User: What surface of the target does this antibody Fv cover?

The target, a PaaI family thioesterase from Polynucleobacter necessarius: MGSGTWWCSLLTLMDVAMAVAARSGDPGDRSVVTIEMKNNFMQAATGVLRVKTDTVRRTTTMAFCEAKLYNDQGEICCMATGTFKYLKRLATRNADGERVINDDSRL

The starting Fv: VH: QVQLQQSGAELMKPGASVKISCKSTGYTSPFYSIEWIKQRPGHGLEWIGEIYPRIGITNYNEKFKGKATFTADTSSNTAYMQLSSLTFEDSAVYYCARGDDDDDSYAMDYWGQGTSVTVSS VL: DIVMTQSPSSLSASLGGRVTITCKASQDINGRVGWYQHRPGKGPRLLIHYASKLQPGIPSRFSGGGSGRDYSFNISNLEPEDIATYYCLQDLIAYTFGGGTKLEIK

Modelled complex:
Amino acid sequence: MGSGTWWCSLLTLMDVAMAVAARSGDPGDRSVVTIEMKNNFMQAATGVLRVKTDTVRRTTTMAFCEAKLYNDQGEICCMATGTFKYLKRLATRNADGERVINDDSRL
Amino acid sequence: QVQLQQSGAELMKPGASVKISCKSTGYTSPFYSIEWIKQRPGHGLEWIGEIYPRIGITNYNEKFKGKATFTADTSSNTAYMQLSSLTFEDSAVYYCARGDDDDDSYAMDYWGQGTSVTVSS
Amino acid sequence: DIVMTQSPSSLSASLGGRVTITCKASQDINGRVGWYQHRPGKGPRLLIHYASKLQPGIPSRFSGGGSGRDYSFNISNLEPEDIATYYCLQDLIAYTFGGGTKLEIK
Repeated sequence: MGSGTWWCSLLTLMDVAMAVAARSGDPGDRSVVTIEMKNNFMQAATGVLRVKTDTVRRTTTMAFCEAKLYNDQGEICCMATGTFKYLKRLATRNADGERVINDDSRL
Repeated sequence: QVQLQQSGAELMKPGASVKISCKSTGYTSPFYSIEWIKQRPGHGLEWIGEIYPRIGITNYNEKFKGKATFTADTSSNTAYMQLSSLTFEDSAVYYCARGDDDDDSYAMDYWGQGTSVTVSS
Repeated sequence: DIVMTQSPSSLSASLGGRVTITCKASQDINGRVGWYQHRPGKGPRLLIHYASKLQPGIPSRFSGGGSGRDYSFNISNLEPEDIATYYCLQDLIAYTFGGGTKLEIK
């Protein structure tokens, strides 16, 4: 029986999961690019899978993330670390599509 | 150490195009940006835009869309800016600079020496 | 779209003296400002990033501070090599330079 695991698909899943975590913690909602990623494949990833991510450290321009992949028995199947670069944003719109004017802020 | 070497001065006619090079030497991180900056005589600095050479992403200041075009040749660590349809207003010194990807900011930590472009008839 | 209003546009001070340059952003930039020195005939040089962080190799007589929209840059113990134009630069959204401050030593 061949593995039901697609190594490319797992790499992509872990990369996307960590990238989403990096973006969701960023107040500026900047785009990210992956600088590097390392995956440790521990056992076959079958069934319903869950990914848990953590942004271990964030600087102004970078995020360092970890991810762990679990099967439906709660067993770890893969873990990853990744380094991400936040790309500088060019325009900001609030939820209404309007520019944020901070000179009226009462912080 | 990291150095940015720009191509030499250019004397151009109105309506022509010019291509300025910016060669990086020394260590460069894989996801650095090259920023392009304009300074007209008697004026301050103005950001034109940027390229991330290794990933091919470009961003332009709206004012310079259609005027400036960025390319890069990663095998030679050289970034290029082409200015099209030159007018007198394009006469300036043009700088390239590296966006610092290891700092707590997008500050530009290394700058080229500048390239003078003069547009005259 | 963030405007940086830099003041003053020029100033003159004595050797060994102290100067202060300010930049006001059109919105809160959360410390996302750098300070650059531009000597005639040379490319600009980064002095301070993230409002107050001094670049390696830059003398401690250069300093920066501020928050929100209001930022300042100081040079103490002025030396002849400080003759330059100084710029603030915001990097929160794209890049916007302040108008510059031409420093002369009398």

Model: It covers strands carrying target Val33, Thr34, Ile35, Lys85 and Tyr86, a loop around target Thr61, and another running from target Leu87 through Ala91. The patch mixes hydrophobic side chains with positive ones, including target Arg30, Lys88 and Arg89. Numbering is sequential along each chain, with no antibody scheme. All structures here are predicted, and the binding outcomes are computed from them rather than measured. Each trial is compared with the reference, the best design so far.

User: I only have budget for variants that improve binding. Does heavy Y106G + light Y95W qualify?

Model: It doesn't; predicted binding drops sharply. Heavy Tyr106 lies against target Thr61 and Tyr86 through Lys88, hydrogen bonding to target Arg30 and the Tyr86 backbone. Light Tyr95 also touches target Lys88. The variant has no reliable placement. Losing the heavy-chain ring is a plausible cause, though the bulkier tryptophan may contribute.

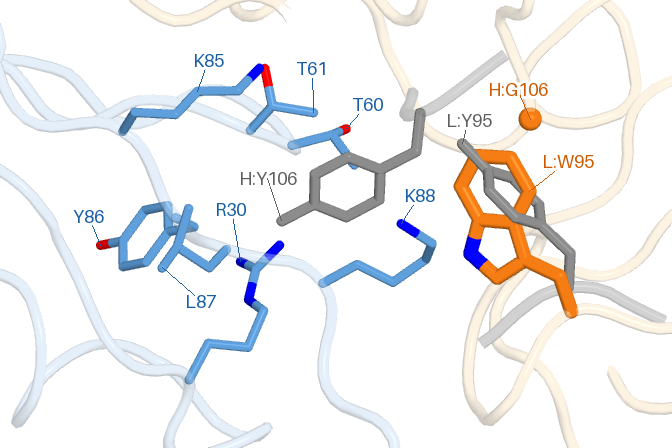
Heavy Y106G + light Y95W near target Arg30, Tyr86 and Lys88, with old side chains gray, new ones orange and target residues blue. Throughout, dashed lines are the polar contacts of just the one model drawn; the text goes by what most predictions agree on, which may be fewer bonds.

User: Up, down or flat: how does heavy E35D + heavy D101W affect binding?

Model: Far down, in the prediction. Heavy Glu35 forms a salt bridge with target Lys88, and the heavy Asp101 backbone hydrogen bonds to target Lys85. A shorter acid might not reach, or tryptophan might not fit, but the modelled complex is too uncertain to say.

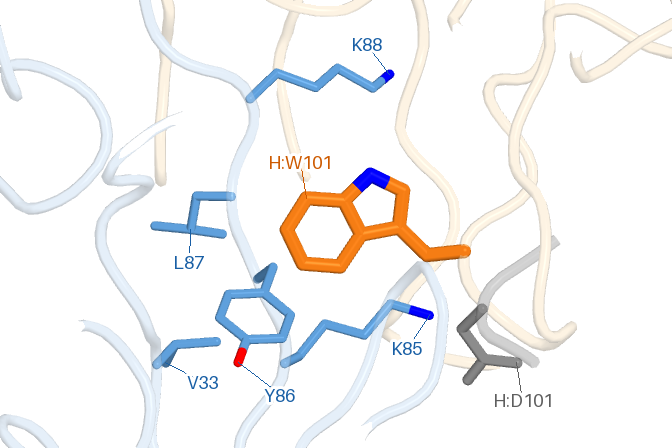
Heavy D101W near target Val33, Lys85 and Leu87.

User: Is heavy S105T + light D28W a stronger binder than the reference?

Model: No, it is predicted to be weaker. Heavy Ser105 only grazes target Thr61, and light Asp28 has no consistent partner. The variant's position is uncertain, and these sparse contacts don't explain the decline.

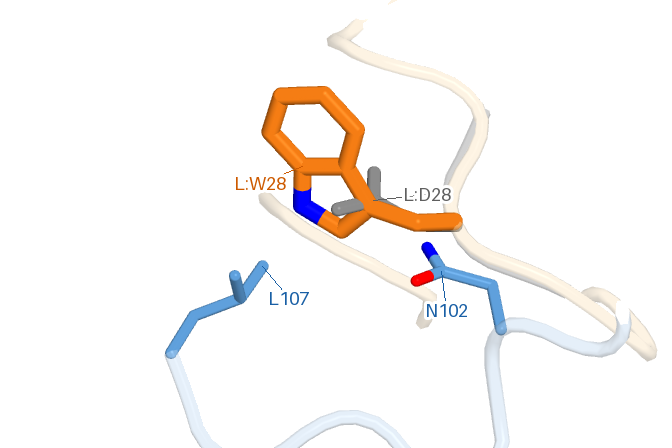
Light D28W with target Asn102 and Leu107.

User: If we introduce heavy I55Y, should we expect the binder to improve?

Model: Yes, improvement is expected, and this becomes the reference. In CDR-H2, heavy Ile55 rests on target Val33. Tyrosine keeps that contact and adds a hydrogen bond to the target Thr34 backbone. It probably suits this strand because its ring covers a hydrophobic side chain while its hydroxyl reaches the polar main chain. Nearby, heavy Phe31 trades target Val33 for Lys85, and heavy Asp101 loses its bond to that lysine.

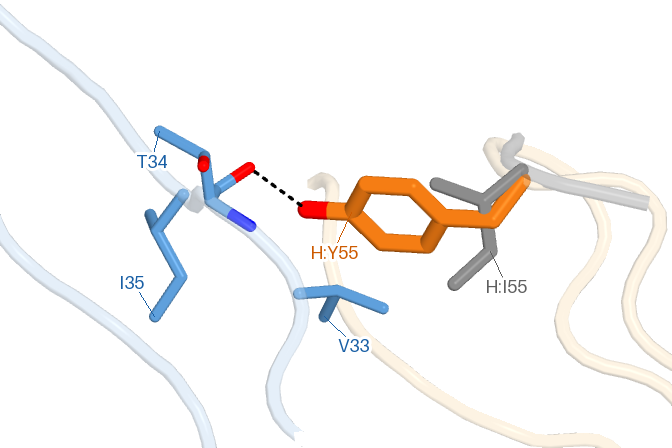
Heavy I55Y beside target Val33, Thr34 and Ile35.

User: Can you tell me whether or not heavy D101W alone damages the interface?

Model: It does; predicted binding suffers badly. Heavy Asp101, in CDR-H3, has no stable contact in this reference, so lost contacts don't explain it. With tryptophan, no dependable complex emerges, perhaps because these surroundings leave too little room.

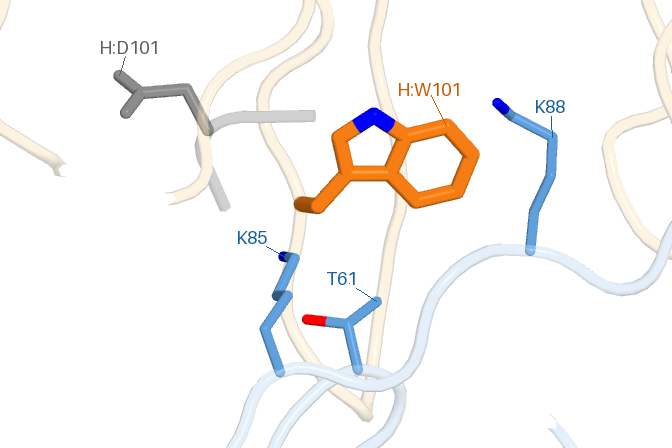
Heavy D101W near target Thr61, Lys85 and Lys88.

User: Is the binder improved by heavy D101W + light I93V?

Model: It appears not; modelled binding worsens greatly. Light Ile93 in CDR-L3 lies along target Arg89, Leu90 and Ala91, and valine would offer less surface. The variant cannot be placed reliably, but the tryptophan alone does that too, so valine's effect is unknown.

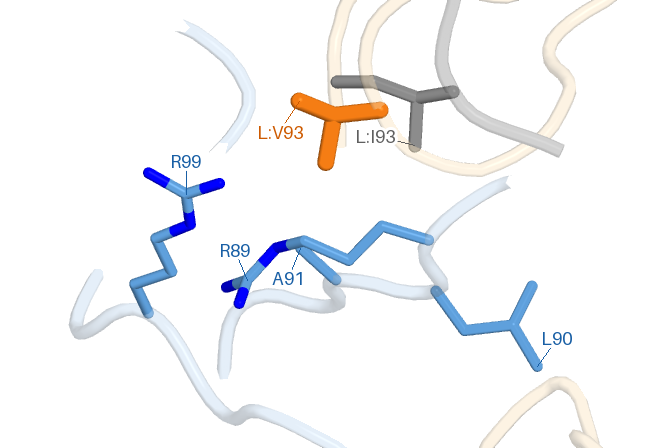
Light I93V beside target Arg89, Leu90 and Ala91.

User: Does heavy E50Y + heavy Y52G qualify for my budget?

Model: It doesn't; computed binding falls steeply. Heavy Glu50 pairs with the charge of target Lys88, and heavy Tyr52 leans on target Leu87. Removing both the acid and that ring leaves no convincing complex, and either loss could be responsible.

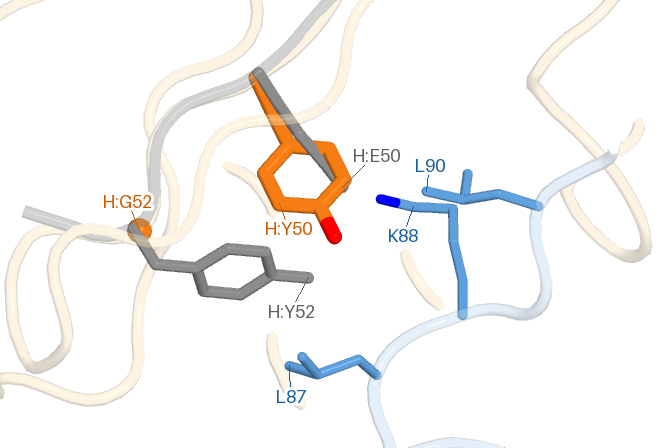
Heavy E50Y + heavy Y52G near target Leu87, Lys88 and Leu90.

User: Up, down or flat for heavy Y52I + light A94E?

Model: Up, by prediction, and both mutations carry forward. Light Glu94 keeps alanine's backbone hydrogen bond with target Arg89, adds packing against target Leu90 and Ala91, and bonds to the latter's backbone. Heavy Ile52 only brushes target Leu87, while heavy Phe31 now reaches that leucine and target Val33. The longer, polar glutamate may grip the loop better, and isoleucine may free space, but neither is tested alone.

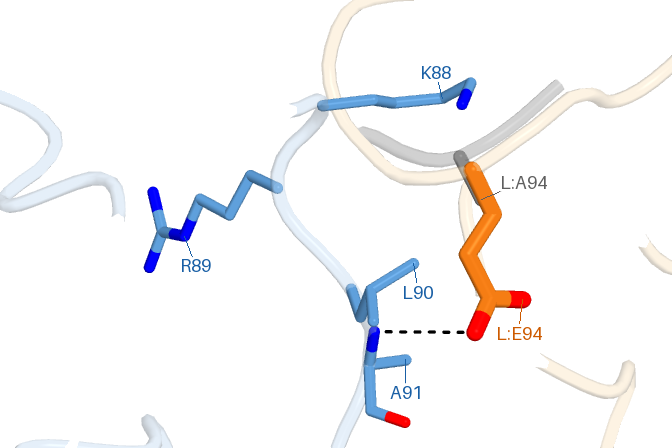
Light A94E beside target Arg89, Leu90 and Ala91.

User: Does heavy S105D + light E94N bind more strongly than the reference?

Model: No, it is modelled as much weaker, with no settled position. Asparagine is shorter than light Glu94 and may miss the target Ala91 backbone. Heavy Ser105 scarcely meets target Thr61, yet both variants replacing it decline, so it might matter for loop shape.

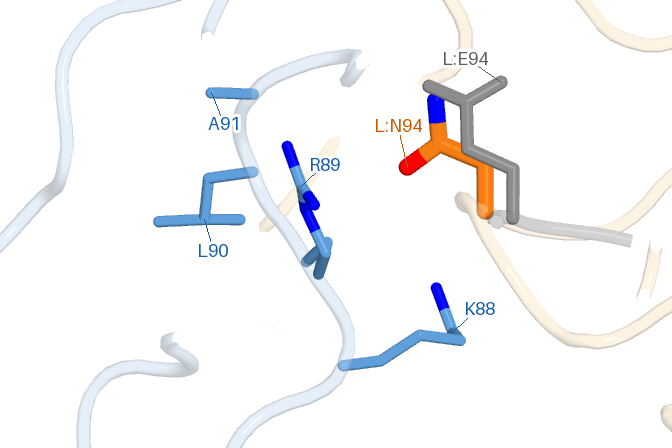
Light E94N beside target Arg89, Leu90 and Ala91.

User: Should we expect an improvement from heavy Y55G?

Model: No, expect a large decline. Glycine has neither the ring that covers target Val33 nor the hydroxyl that reaches the target Thr34 backbone, and the complex becomes uncertain. This supports heavy Tyr55 as an anchor.

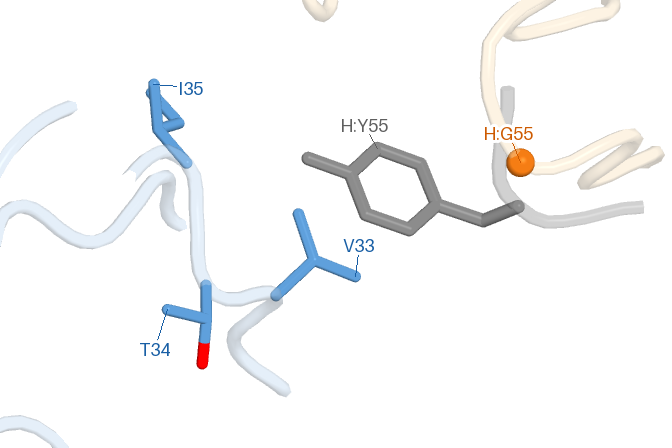
Heavy Y55G beside target Val33, Thr34 and Ile35.

User: Does heavy F31K damage the interface or not?

Model: Yes, predicted binding suffers severely. Heavy Phe31 in CDR-H1 sits among target Val33, Ile35, Lys85 and Leu87. The lysine variant finds no clear placement, probably because a positive charge suits neither the hydrophobic patch nor the neighbouring target lysine.

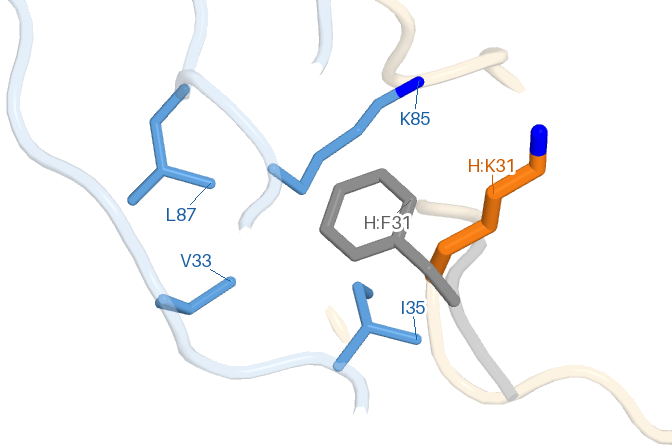
Heavy F31K among target Val33, Ile35, Lys85 and Leu87.

User: Is the binder improved by heavy D102E + heavy Y106H?

Model: It appears not; computed binding worsens. The binder shifts, and heavy Glu102 lacks the backbone hydrogen bonds that aspartate makes to target Thr61 and Lys85. Of the tyrosine's partners, heavy His106 retains only target Lys88. Heavy Phe31 also loses target Val33 and Leu87. Heavy Asp104 gains salt bridges to target Arg30 and Arg89, which apparently cannot repay the lost packing and hydrogen bonds.

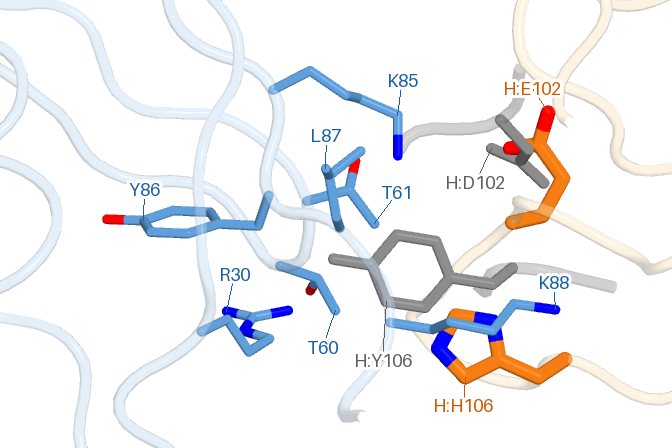
Heavy D102E + heavy Y106H near target Arg30, Thr61, Lys85 and Lys88.

User: Would heavy Y55I + light R32E earn a place in my budget?

Model: It wouldn't; predicted binding goes far down. Light Arg32 touches target Thr60 and sits near the like charge of target Arg30, so an acid looks sensible. However, isoleucine undoes the earlier gain at heavy position 55. Without a trustworthy structure or a separate trial, the charge reversal cannot be judged.

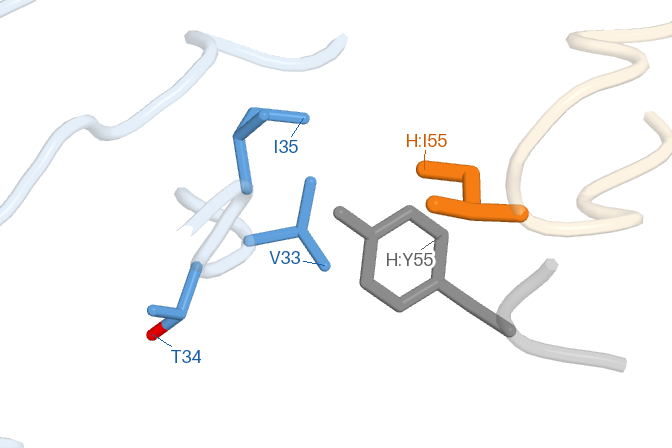
Heavy Y55I beside target Val33, Thr34 and Ile35.

User: Does light Y95E send binding up, down or flat?

Model: Far down, as modelled. Light Tyr95 presses against target Lys88, and glutamate leaves the complex unresolved. That lysine already has heavy Glu35 and Glu50 as partners, so another acid may crowd like charges while removing a useful aromatic wall.

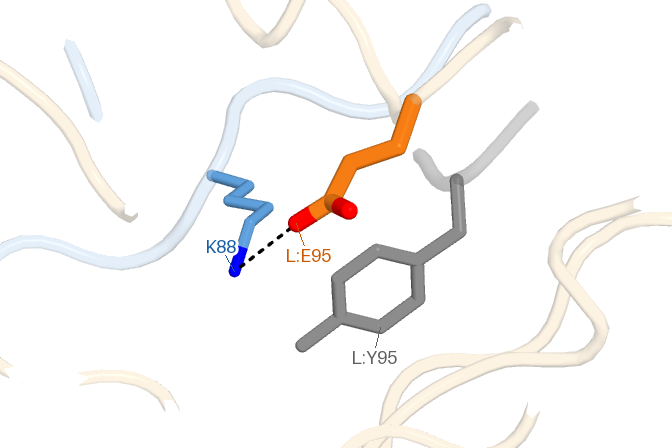
Light Y95E beside target Lys88.

User: Is heavy D101W, made on the current reference, a stronger binder?

Model: Yes, it is predicted to be stronger, and it becomes the reference. Where aspartate hardly reaches target Lys85, tryptophan spreads over target Val33, Ile35, Lys85 and Leu87, largely taking over from heavy Phe31. Heavy Ile52 now packs against target Leu87, and heavy Asp104 hydrogen bonds to target Thr59 and the Thr60 backbone.

Only heavy Y52I + light A94E separates this from the earlier solo trial of the same mutation. A reasonable inference is that shrinking heavy residue 52 makes room for the broad ring on this hydrophobic patch.

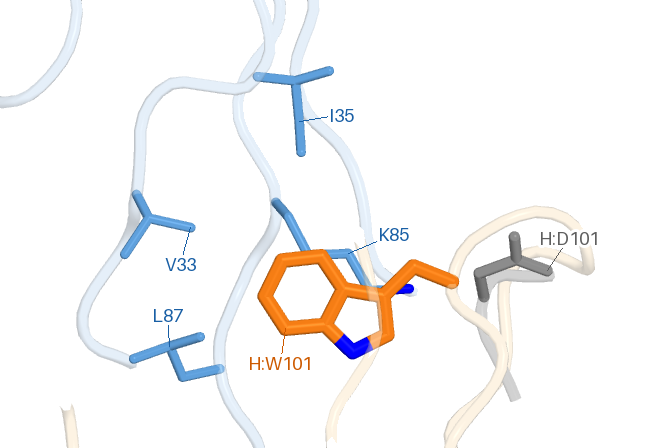
Heavy D101W among target Val33, Ile35, Lys85 and Leu87.

User: If we introduce heavy E50D + heavy G99N, should binding improve?

Model: Yes, improvement is expected, and both are kept. Heavy Asp50 preserves the salt bridge to target Lys88, while heavy residue 99 has no lasting target contact before or after. The contacts don't explain the gain, and neither mutation can be credited alone.

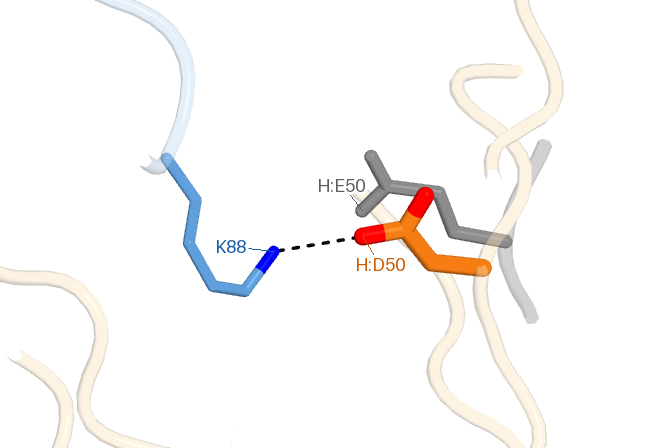
Heavy E50D beside target Lys88.

User: Can you tell me whether or not heavy Y106K harms the interface?

Model: It does; modelled binding suffers greatly, and the binder's placement becomes doubtful. Lysine lacks the flat ring that lies along target Tyr86 through Lys88, and it probably repels target Arg30 and Lys88. Every variant replacing this tyrosine fares worse.

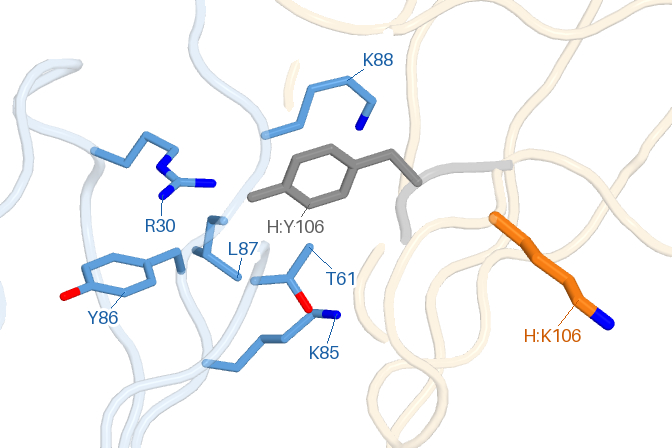
Heavy Y106K near target Arg30, Tyr86 and Lys88.

User: Which design comes out best overall?

Model: The one carrying heavy E50D + Y52I + I55Y + G99N + D101W and light A94E. Its predicted binding is far better than the starting design's, though confidence in the interface is moderate.

Its sequence: VH: QVQLQQSGAELMKPGASVKISCKSTGYTSPFYSIEWIKQRPGHGLEWIGDIIPRYGITNYNEKFKGKATFTADTSSNTAYMQLSSLTFEDSAVYYCARNDWDDDSYAMDYWGQGTSVTVSS VL: DIVMTQSPSSLSASLGGRVTITCKASQDINGRVGWYQHRPGKGPRLLIHYASKLQPGIPSRFSGGGSGRDYSFNISNLEPEDIATYYCLQDLIEYTFGGGTKLEIK

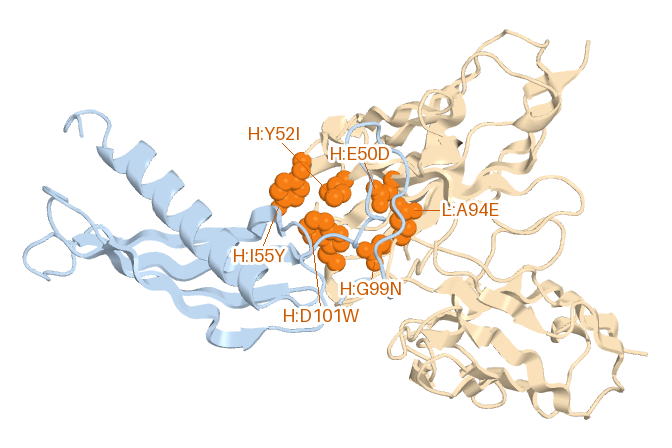
The whole final complex, with the target pale blue, the binder pale orange and side chains that differ from the start as orange spheres.

User: What does this target want from a binder?

Model: The predictions favor aromatic side chains on the strands: heavy Tyr55 and Tyr106, which combine packing with hydrogen bonds to the target backbone, and heavy Phe31 and Trp101 on the hydrophobic patch around target Ile35. The tryptophan helps only once heavy Ile52 and light Glu94 are present.

They also favor acids at heavy positions 35 and 50 for target Lys88, with the ring of light Tyr95 alongside. Along target Arg89 through Ala91, light Ile93 supplies hydrophobic packing and light Glu94 adds reach and hydrogen bonds.

They argue against shrinking either heavy tyrosine anchor, putting lysine at heavy position 31 or 106, or trading light Tyr95 for an acid simply because the target surface is positive.